Scientist: The target is a thioredoxin domain-containing protein from Desulfobacteraceae, possibly just one domain of it. The binder is a nanobody, and both chains are numbered sequentially from their first residue.
Target sequence: MKYKKRTITLILLACSLTFAWAATPEKTTRITWTTYEKGMAMAEKQNKKIFLYFHADWCTYCKKMELTTFKDKGIIDYLNKNYIAITVDSDREKKIASRFGVRGLPTTWFLKSDSGKLSSMPGYIDANRLLTILKFINTESYEKMSYQDFKATL
Starting binder sequence: QVQLQESGGGSVQAGGSLRLSCVASGSIYGPFMSDWYRQAPGKQRELVAGINFFGMTMYGDFVKGRFTISRDNAKNTVYLQMDSLKPEDTAVYYCAAEGVGKPKESKPYWGHGTQVTVSS

Backbone model:
């Protein structure tokens, strides 16, 4: 009788240790990107703002933004909670890129949940600057103050 | 809704300066994209300068540092400072703006235009 109880205890501890060690979900630490059509529908249904990111494989500053800004935990957490993030490969989705007047990469567009355009931001954006922009738009502070005044409140 | 009124146009000698103003009126305030366009007779309307939601500026290639766009949010006014004016700058200058919070796709509001004439 003692061997069965000790064996069960050892198995339970081993299962707990292996499960805890295997629970390193890298995927929960990244931005949840969607496609254009799916993302537009999700944003309307969930009543969330849209973060619309235009890129291409040849774009050096896009790679920089993807390896720095989009790896920042504050950016990942804030985007995943408050926005629908849409990625658009401008070479594969030329009609969408044209619709948004994309002339250089990276380009970021901010939209309302009904796809109404708010503004664009051309070029590389570091994490600190992007987080400030995301807050300005998500809180709708643009209805009450300028972006520069908003920065001063942080 | 939003109405735009340009002012500050007129006649000037080449090398002179003018300052255009675009005053937005209506019940909606918020940072908005505000652009200056121009149209000379027989030519298409072309972008002169823009200032976006975040205060970033852009200029048409022909500007070459001669013009400066700025914004006074307290007055709902966008300015275009035009220095080193040339005869080829002669045109009607239009203010255009997109209001924040419009449904789906924003349509620009246009002012009536102000004439700029630069004589040699």
């Amino acid at each position: 009788m003692k061997y069965k109880k000790r064996t069960i205890t050892l198995i339970l501890l081993a299962c707990s240790l292996t499960f805890a060690w295997a629970a390193t979900p890298e995927k929960t630490t990244r931005i949840t990107w969607t496609t254009y059509e799916k993302g537009m529908a999700m944003a309307e249904k969930q009543n969330k703002k849209i973060f619309l990111y235009f890129h291409a494989d040849w774009c050096t500053y896009c790679k920089k933004m993807e390896l720095t800004t989009f790896k920042d935990k504050g950016i990942i957490d804030y985007l995943n909670k408050n926005y629908i993030a849409i990625t658009v490969d401008s070479d594969r989705e030329k009609k969408i890129a044209s619709r948004f007047g994309v002339r250089g990469l990276p380009t970021t567009w901010f939209l309302k949940s009904d796809s109404g355009k708010l503004s664009s931001m051309p070029g590389y954006i570091d994490a600190n600057r992007l987080l400030t922009i995301l807050k300005f738009i998500n809180t709708e502070s643009y209805e009450k103050m300028s972006y520069q005044d908003f920065k001063a409140t942080l | 809704q939003v109405q735009l009124q340009e002012s500050g146009g007129g006649s000037v000698q080449a090398g002179g300066s003018l300052r255009l103003s675009c005053v937005a009126s209506g019940s909606i305030y918020g940072p908005f994209m505000s652009d200056w366009y121009r149209q000379a007779p027989g030519k298409q309307r072309e972008l002169v300068a823009g200032i976006n939601f975040f205060g970033m500026t852009m200029y048409g290639d022909f500007v070459k540092g001669r013009f400066t766009i700025s914004r006074d949010n307290a007055k709902n006014t966008v300015y275009l400072q035009m220095d080193s004016l040339k005869p080829e700058d002669t045109a009607v200058y239009y203010c255009a703006a997109e209001g924040v919070g419009k449904p789906k796709e924003s349509k620009p509001y246009w002012g009536h235009g102000t004439q700029v004439t630069v004589s040699s």
Where does the binder sit?

Colleague: Mostly on a patch formed by a target strand, Ser119 to Pro122, and nearby helices carrying Ile133, Phe136, Ile137, Tyr142 and Tyr147. The binder's CDR2 does much of the work: Phe53 and Phe54 lie against greasy and aromatic target side chains, Met56 covers Met121 and Pro122, and the Asn52 side chain hydrogen-bonds to the backbone of Ser120. In CDR1, Pro31 rests on Tyr142. All of this, including every effect on binding discussed here, is computed from modelled structures; no experiment has tested it.

Scientist: Start at that CDR1 edge. What does P31R do?

Colleague: It is predicted to stabilize the complex, so Arg31 becomes part of the current lead. Pro31 only makes contact with the target's Tyr142. Arg31 keeps that contact and adds a side-chain hydrogen bond to the Tyr142 backbone. The likely benefit is polar: arginine can hydrogen-bond through its side chain, and proline cannot.

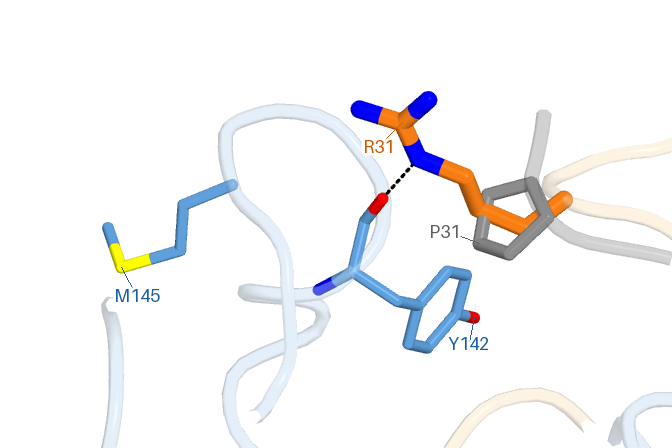
P31R in close-up, with the old side chain gray, the new one orange and target residues Tyr142 and Met145 blue. Throughout, dashed lines are the polar contacts of just the one model drawn; the text goes by what most predictions agree on, which may be fewer bonds.

Scientist: Next is CDR2, with F54L on the current lead. Does a smaller greasy residue serve there?

Colleague: The modelled interface deteriorates, and Phe54 stays. Phe54 reaches Phe110, Ser119, Met121, Ile133, Phe136, Ile137 and Tyr147 on the target. Leu54 keeps only Met121, Ile133, Phe136 and Tyr147. Next door, Phe53 gains Phe136 but loses its backbone hydrogen bond to Ser119. The smaller side chain probably covers less of this greasy pocket.

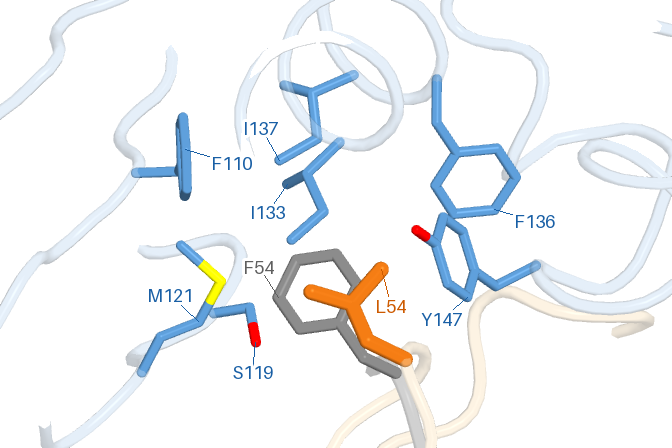
F54L in close-up, with target residues Phe110, Ser119, Met121, Ile133, Phe136, Ile137 and Tyr147.

Scientist: What if both neighbors change together, as F53I/F54L?

Colleague: This candidate is expected to be a weaker binder than the current lead, which is unchanged. Ile53 holds Ser119 and Tyr142 but gives up Leu118, Ile137 and the backbone hydrogen bond to Ser119. Leu54 again covers less than Phe54. The pose shifts, Asn52 gains a hydrogen bond to Ser119, and Met56 leaves Pro122. Two aromatic side chains shrink at once, which plausibly costs greasy contact, but the pair cannot show how much each substitution contributes.

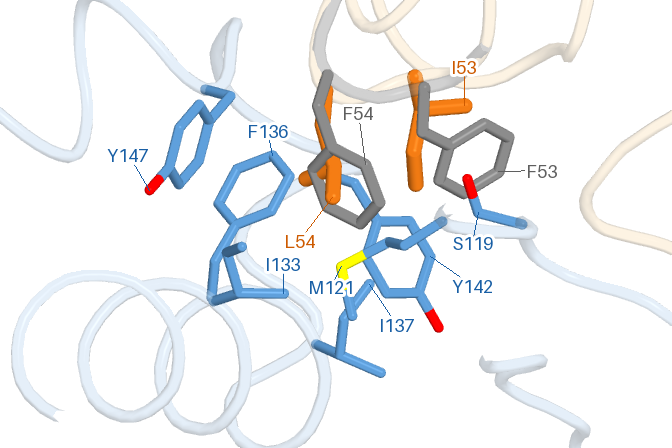
F53I/F54L in close-up, with target residues Ser119, Met121, Ile133, Phe136, Ile137, Tyr142 and Tyr147.

Scientist: Over to CDR3, where two lysines sit near the target. What about K102R/K104V?

Colleague: The modelled interaction gets stronger, and both substitutions are carried forward. Lys102 touches the target's Asp114, whereas Arg102 forms a backbone-to-backbone hydrogen bond with Lys117. Lys104 lies on Arg99; Val104 covers Arg99 and Phe100 and makes a backbone hydrogen bond to Lys117. The binder's Glu98 also gains a salt bridge with Lys117. Removing a positive charge beside Arg99 may help, though the two substitutions are not separated here.

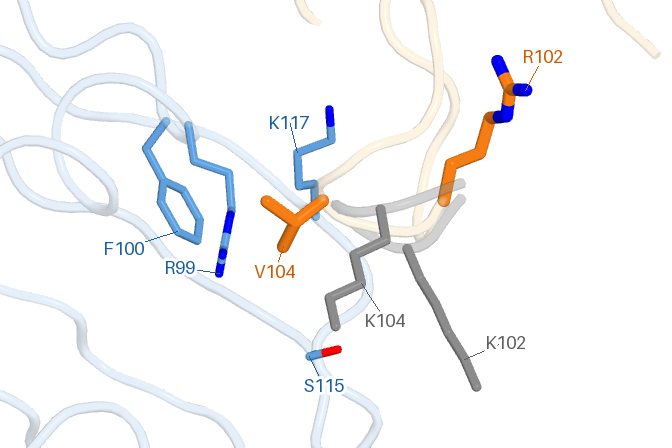
K102R/K104V in close-up, with target residues Arg99, Phe100, Ser115 and Lys117.

Scientist: Back in CDR1, Met33 faces the strand. How does M33F compare?

Colleague: It is predicted to leave the complex about as stable as before, so Met33 remains in the current lead. Met33 contacts the target's Trp109, Ser119 and Ser120; Phe33 keeps the first two and loses Ser120. Phe53 also lets go of Leu118. Both side chains are large and greasy, which may be why the exchange matters so little.

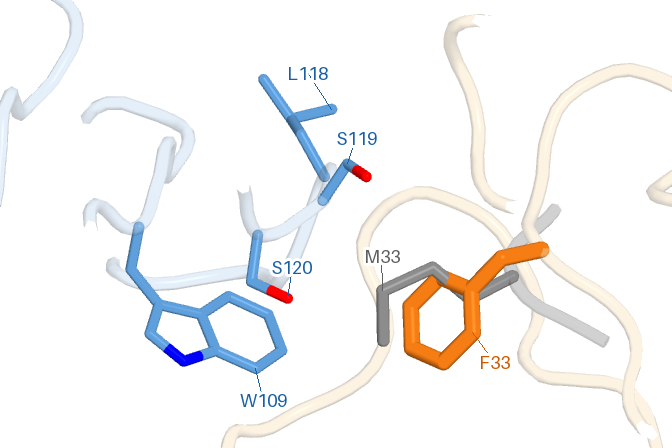
M33F in close-up, with target residues Trp109, Leu118, Ser119 and Ser120.

Scientist: Asn52 has that hydrogen bond to Ser120. What happens with N52Y?

Colleague: The complex is predicted to be destabilized, and Asn52 is kept. Tyr52 lies over Ser120, Met121 and Pro122, but the hydrogen bond to the Ser120 backbone is gone. The pose moves too: Arg31 loses Tyr142 and a salt bridge with Glu143, while Leu47, Phe54 and Met56 each pick up a new contact. The added surface apparently does not repay the lost polar bonds.

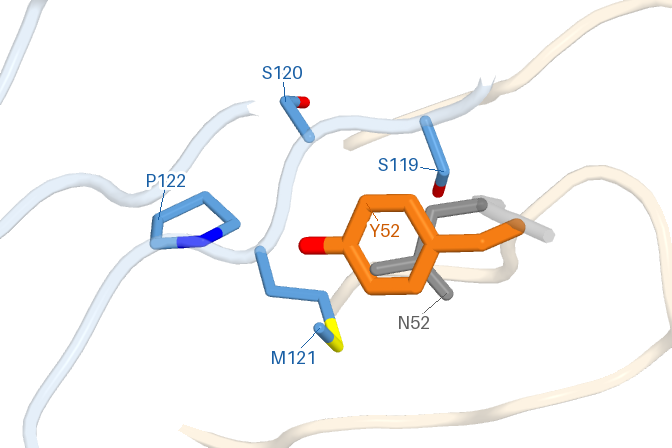
N52Y in close-up, with target residues Ser119, Ser120, Met121 and Pro122.

Scientist: And a compact residue at the same place, N52P?

Colleague: That also makes a weaker binder, by prediction, and the current lead stands. Pro52 only grazes Ser119 and Met121. Arg31 loses Tyr142 and Phe53 loses Ile137, despite new contacts from Met56 to Arg129, Met58 to Pro122 and Val104 to Leu111. As with tyrosine, the Ser120 hydrogen bond disappears, and proline has no polar side-chain group to restore it.

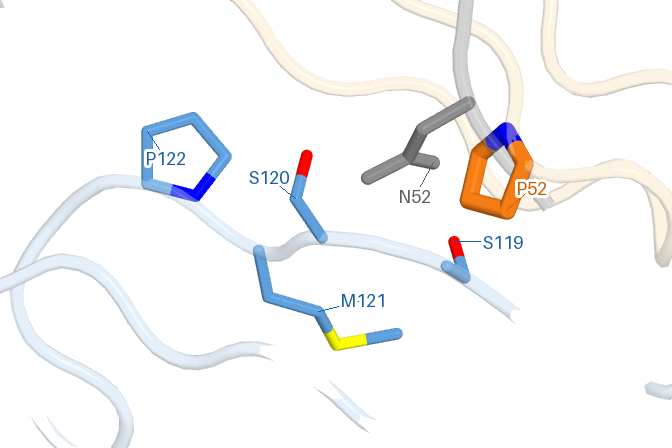
N52P in close-up, with target residues Ser119, Ser120, Met121 and Pro122.

Scientist: Val104 now touches Arg99 and Phe100. Does V104W, with a big aromatic, suit that spot?

Colleague: The modelled interface deteriorates badly, so Val104 stays. Trp104 has only a faint contact with Arg99, and the backbone hydrogen bond to Lys117 is lost. So are Arg102's backbone bond and Glu98's salt bridge, both to that same lysine, and Met33's contact with Ser119. Pro103 gains Ser115. Tryptophan is probably too bulky here, disturbing the loop around it.

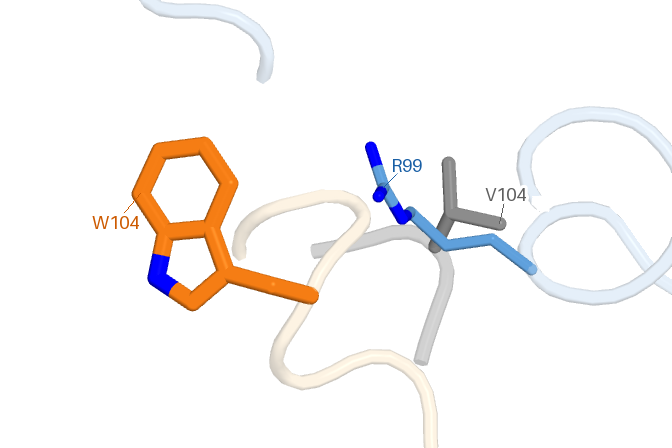
V104W in close-up, with target residue Arg99.

Scientist: Elsewhere in this loop, consider G101H/P103D.

Colleague: This one is expected to bind less well than the current lead, which keeps Gly101 and Pro103. Gly101 shares a backbone-to-backbone hydrogen bond with the target's Lys117; His101 merely brushes Lys112. Pro103's slight touch on Lys117 gives way to an Asp103 with no lasting contact. Histidine's extra size may unseat the backbone at 101, but the pair leaves the blame undivided.

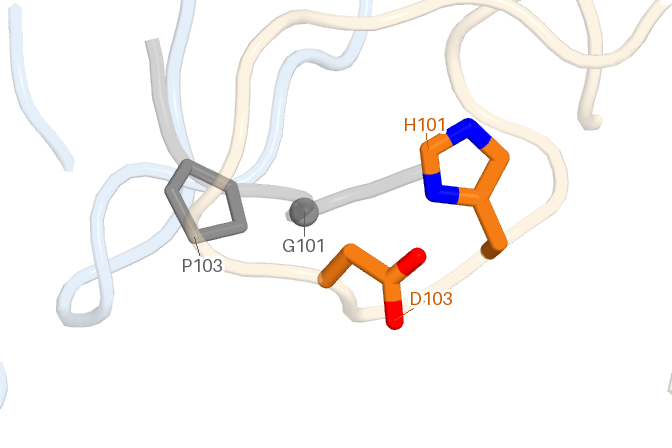
G101H/P103D in close-up, where no target residue is close enough to be drawn.

Scientist: Further along CDR3, what does S106G change?

Colleague: The modelled interaction gets weaker, and Ser106 is retained. Ser106 makes only a marginal contact with Lys117, and Gly106 makes none that persists. So small a loss does not really explain the result. Glycine's greater flexibility might loosen the loop, but the contacts do not show that.

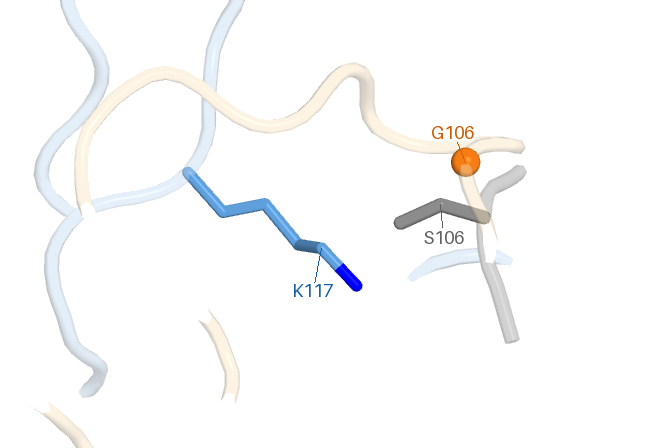
S106G in close-up, with target residue Lys117.

Scientist: And a gentler pair, G101A/R102K?

Colleague: It is predicted to destabilize the complex, leaving the current lead in place. Ala101 loses the backbone hydrogen bond to Lys117 and just skims Gly116 and Lys117. Lys102 keeps a backbone-to-backbone bond, but with Gly116 instead of Lys117. Val104 gains Ser115. Even alanine's small side chain may be unwelcome at 101, though Lys102 could share responsibility.

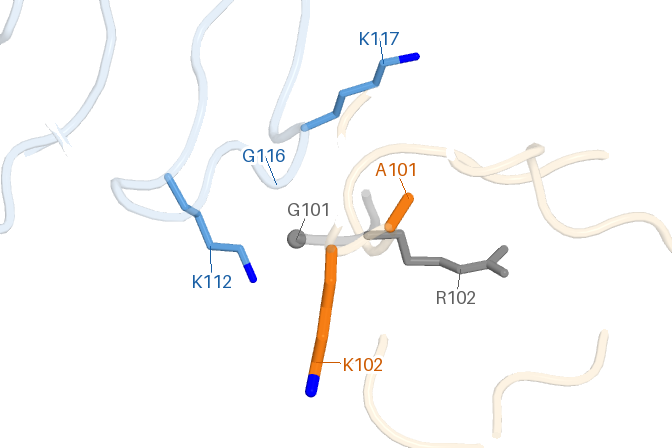
G101A/R102K in close-up, with target residues Lys112, Gly116 and Lys117.

Scientist: Now F54L returns with a CDR3 partner, as F54L/V100A, on a lead that carries Arg102 and Val104.

Colleague: The complex is predicted to be more stable, and both substitutions join the current lead. Leu54 again gives up Phe110, Ser119 and Ile137. In CDR3, however, Val100 barely meets Lys117, while Ala100 forms a backbone-to-backbone hydrogen bond with it. Pro103 and Ser106 add backbone bonds to Lys117, and Val104 reaches Ser115. The smaller Ala100 may let the loop sit closer, but V100A is not tested alone, so the credit stays with the pair.

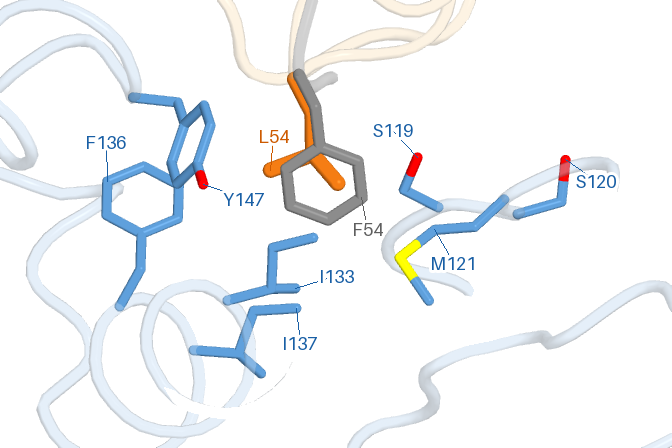
F54L from the F54L/V100A candidate in close-up, with target residues Ser119, Ser120, Met121, Ile133, Phe136, Ile137 and Tyr147.

Scientist: With Leu54 in place, how does a charge next door fare, F53D?

Colleague: The modelled interaction gets much weaker, and Phe53 remains. Phe53 lies against Leu118, Ser119, Phe136 and Ile137 of the target. The model cannot place Asp53 with any certainty. A negatively charged side chain is a poor match for such a greasy surface, which probably accounts for much of the loss.

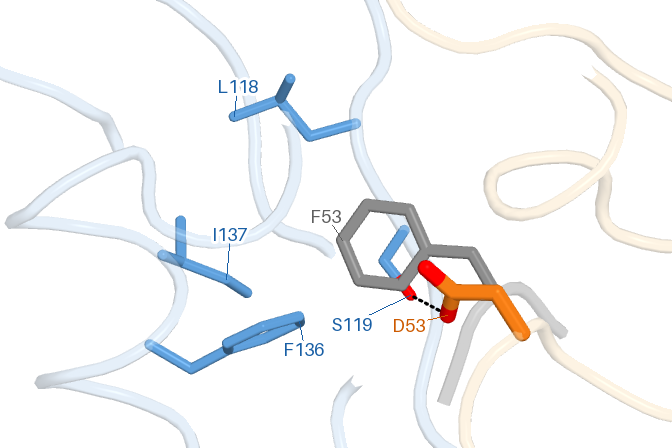
F53D in close-up, with target residues Leu118, Ser119, Phe136 and Ile137.

Scientist: And a greasy but non-aromatic residue there, F53I by itself?

Colleague: It is expected to be a stronger binder, so Ile53 enters the current lead. Ile53 keeps Ser119 and Phe136, gains Tyr142, and drops Leu118 and Ile137. Met58 now touches the target's Arg103, while the binder's Pro103 loses its backbone bond to Lys117. Isoleucine stays greasy, unlike aspartate, but this mix of gains and losses does not clearly explain why it beats phenylalanine.

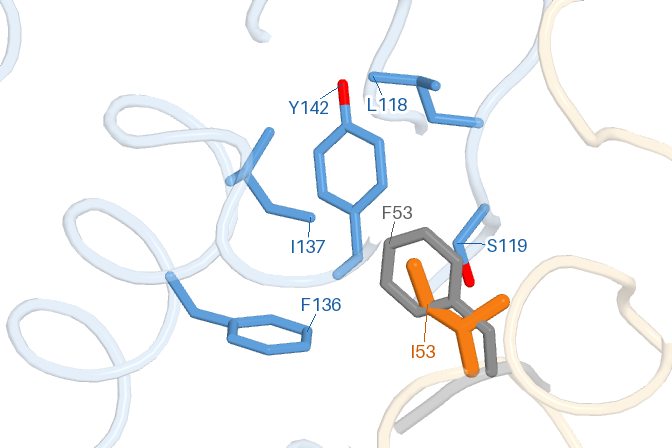
F53I in close-up, with target residues Leu118, Ser119, Phe136, Ile137 and Tyr142.

Scientist: One more pair on this lead: M33D/P103K.

Colleague: The prediction shows essentially no change, so Met33 and Pro103 stay. Asp33 gives up Trp109 but hydrogen-bonds to Ser119 and Ser120, including the Ser120 backbone. Lys103, like Pro103, hardly meets Lys117. Met56 gains Arg129 and Met58 gains Pro122. New polar bonds may offset the lost greasy contact at 33.

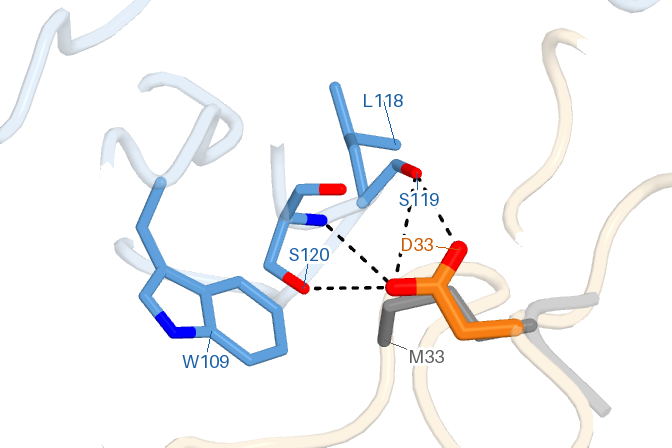
M33D from the M33D/P103K candidate in close-up, with target residues Trp109, Leu118, Ser119 and Ser120.

Scientist: Which design ends up best?

Colleague: The one carrying P31R, F53I, F54L, V100A, K102R and K104V, which is predicted to bind far better than the starting design.
Best design sequence: QVQLQESGGGSVQAGGSLRLSCVASGSIYGRFMSDWYRQAPGKQRELVAGINILGMTMYGDFVKGRFTISRDNAKNTVYLQMDSLKPEDTAVYYCAAEGAGRPVESKPYWGHGTQVTVSS

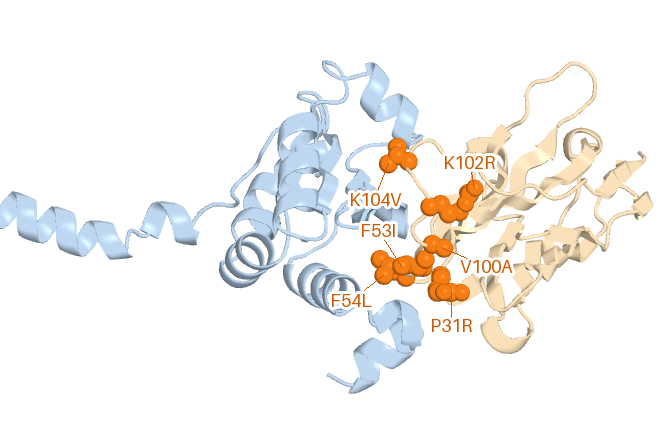
The whole complex, target pale blue and binder pale orange, with side chains that differ from the start shown as orange spheres.

Scientist: What does this target want from a binder, then?

Colleague: The predictions favor three anchor regions. At the CDR1 edge, position 31 suits arginine, which can bond with the Tyr142 backbone or pair with Glu143. Position 33 is forgiving: methionine and phenylalanine score alike, and so does aspartate, though only tested alongside P103K.

In CDR2, keep Asn52 for its hydrogen bond to the Ser120 backbone; neither a large aromatic nor proline replaces it. Positions 53 and 54 face greasy target residues, chiefly Phe136, with Met121 and Ile133 beneath 54. Keep 53 greasy and avoid a negative charge. Leucine at 54 depends on context: it loses to phenylalanine early on, yet belongs to a winning pair once CDR3 has changed.

In CDR3, the prize is Lys117, held by Glu98's salt bridge and a run of backbone hydrogen bonds. Small residues at 100 and 101 seem to help, though alanine at 100 and the replacements for Gly101 are only seen in pairs. Arginine at 102 also lacks a test of its own. Position 104 favors a modest greasy residue such as valine over tryptophan, and Ser106 is best left alone, for reasons the contacts leave unclear.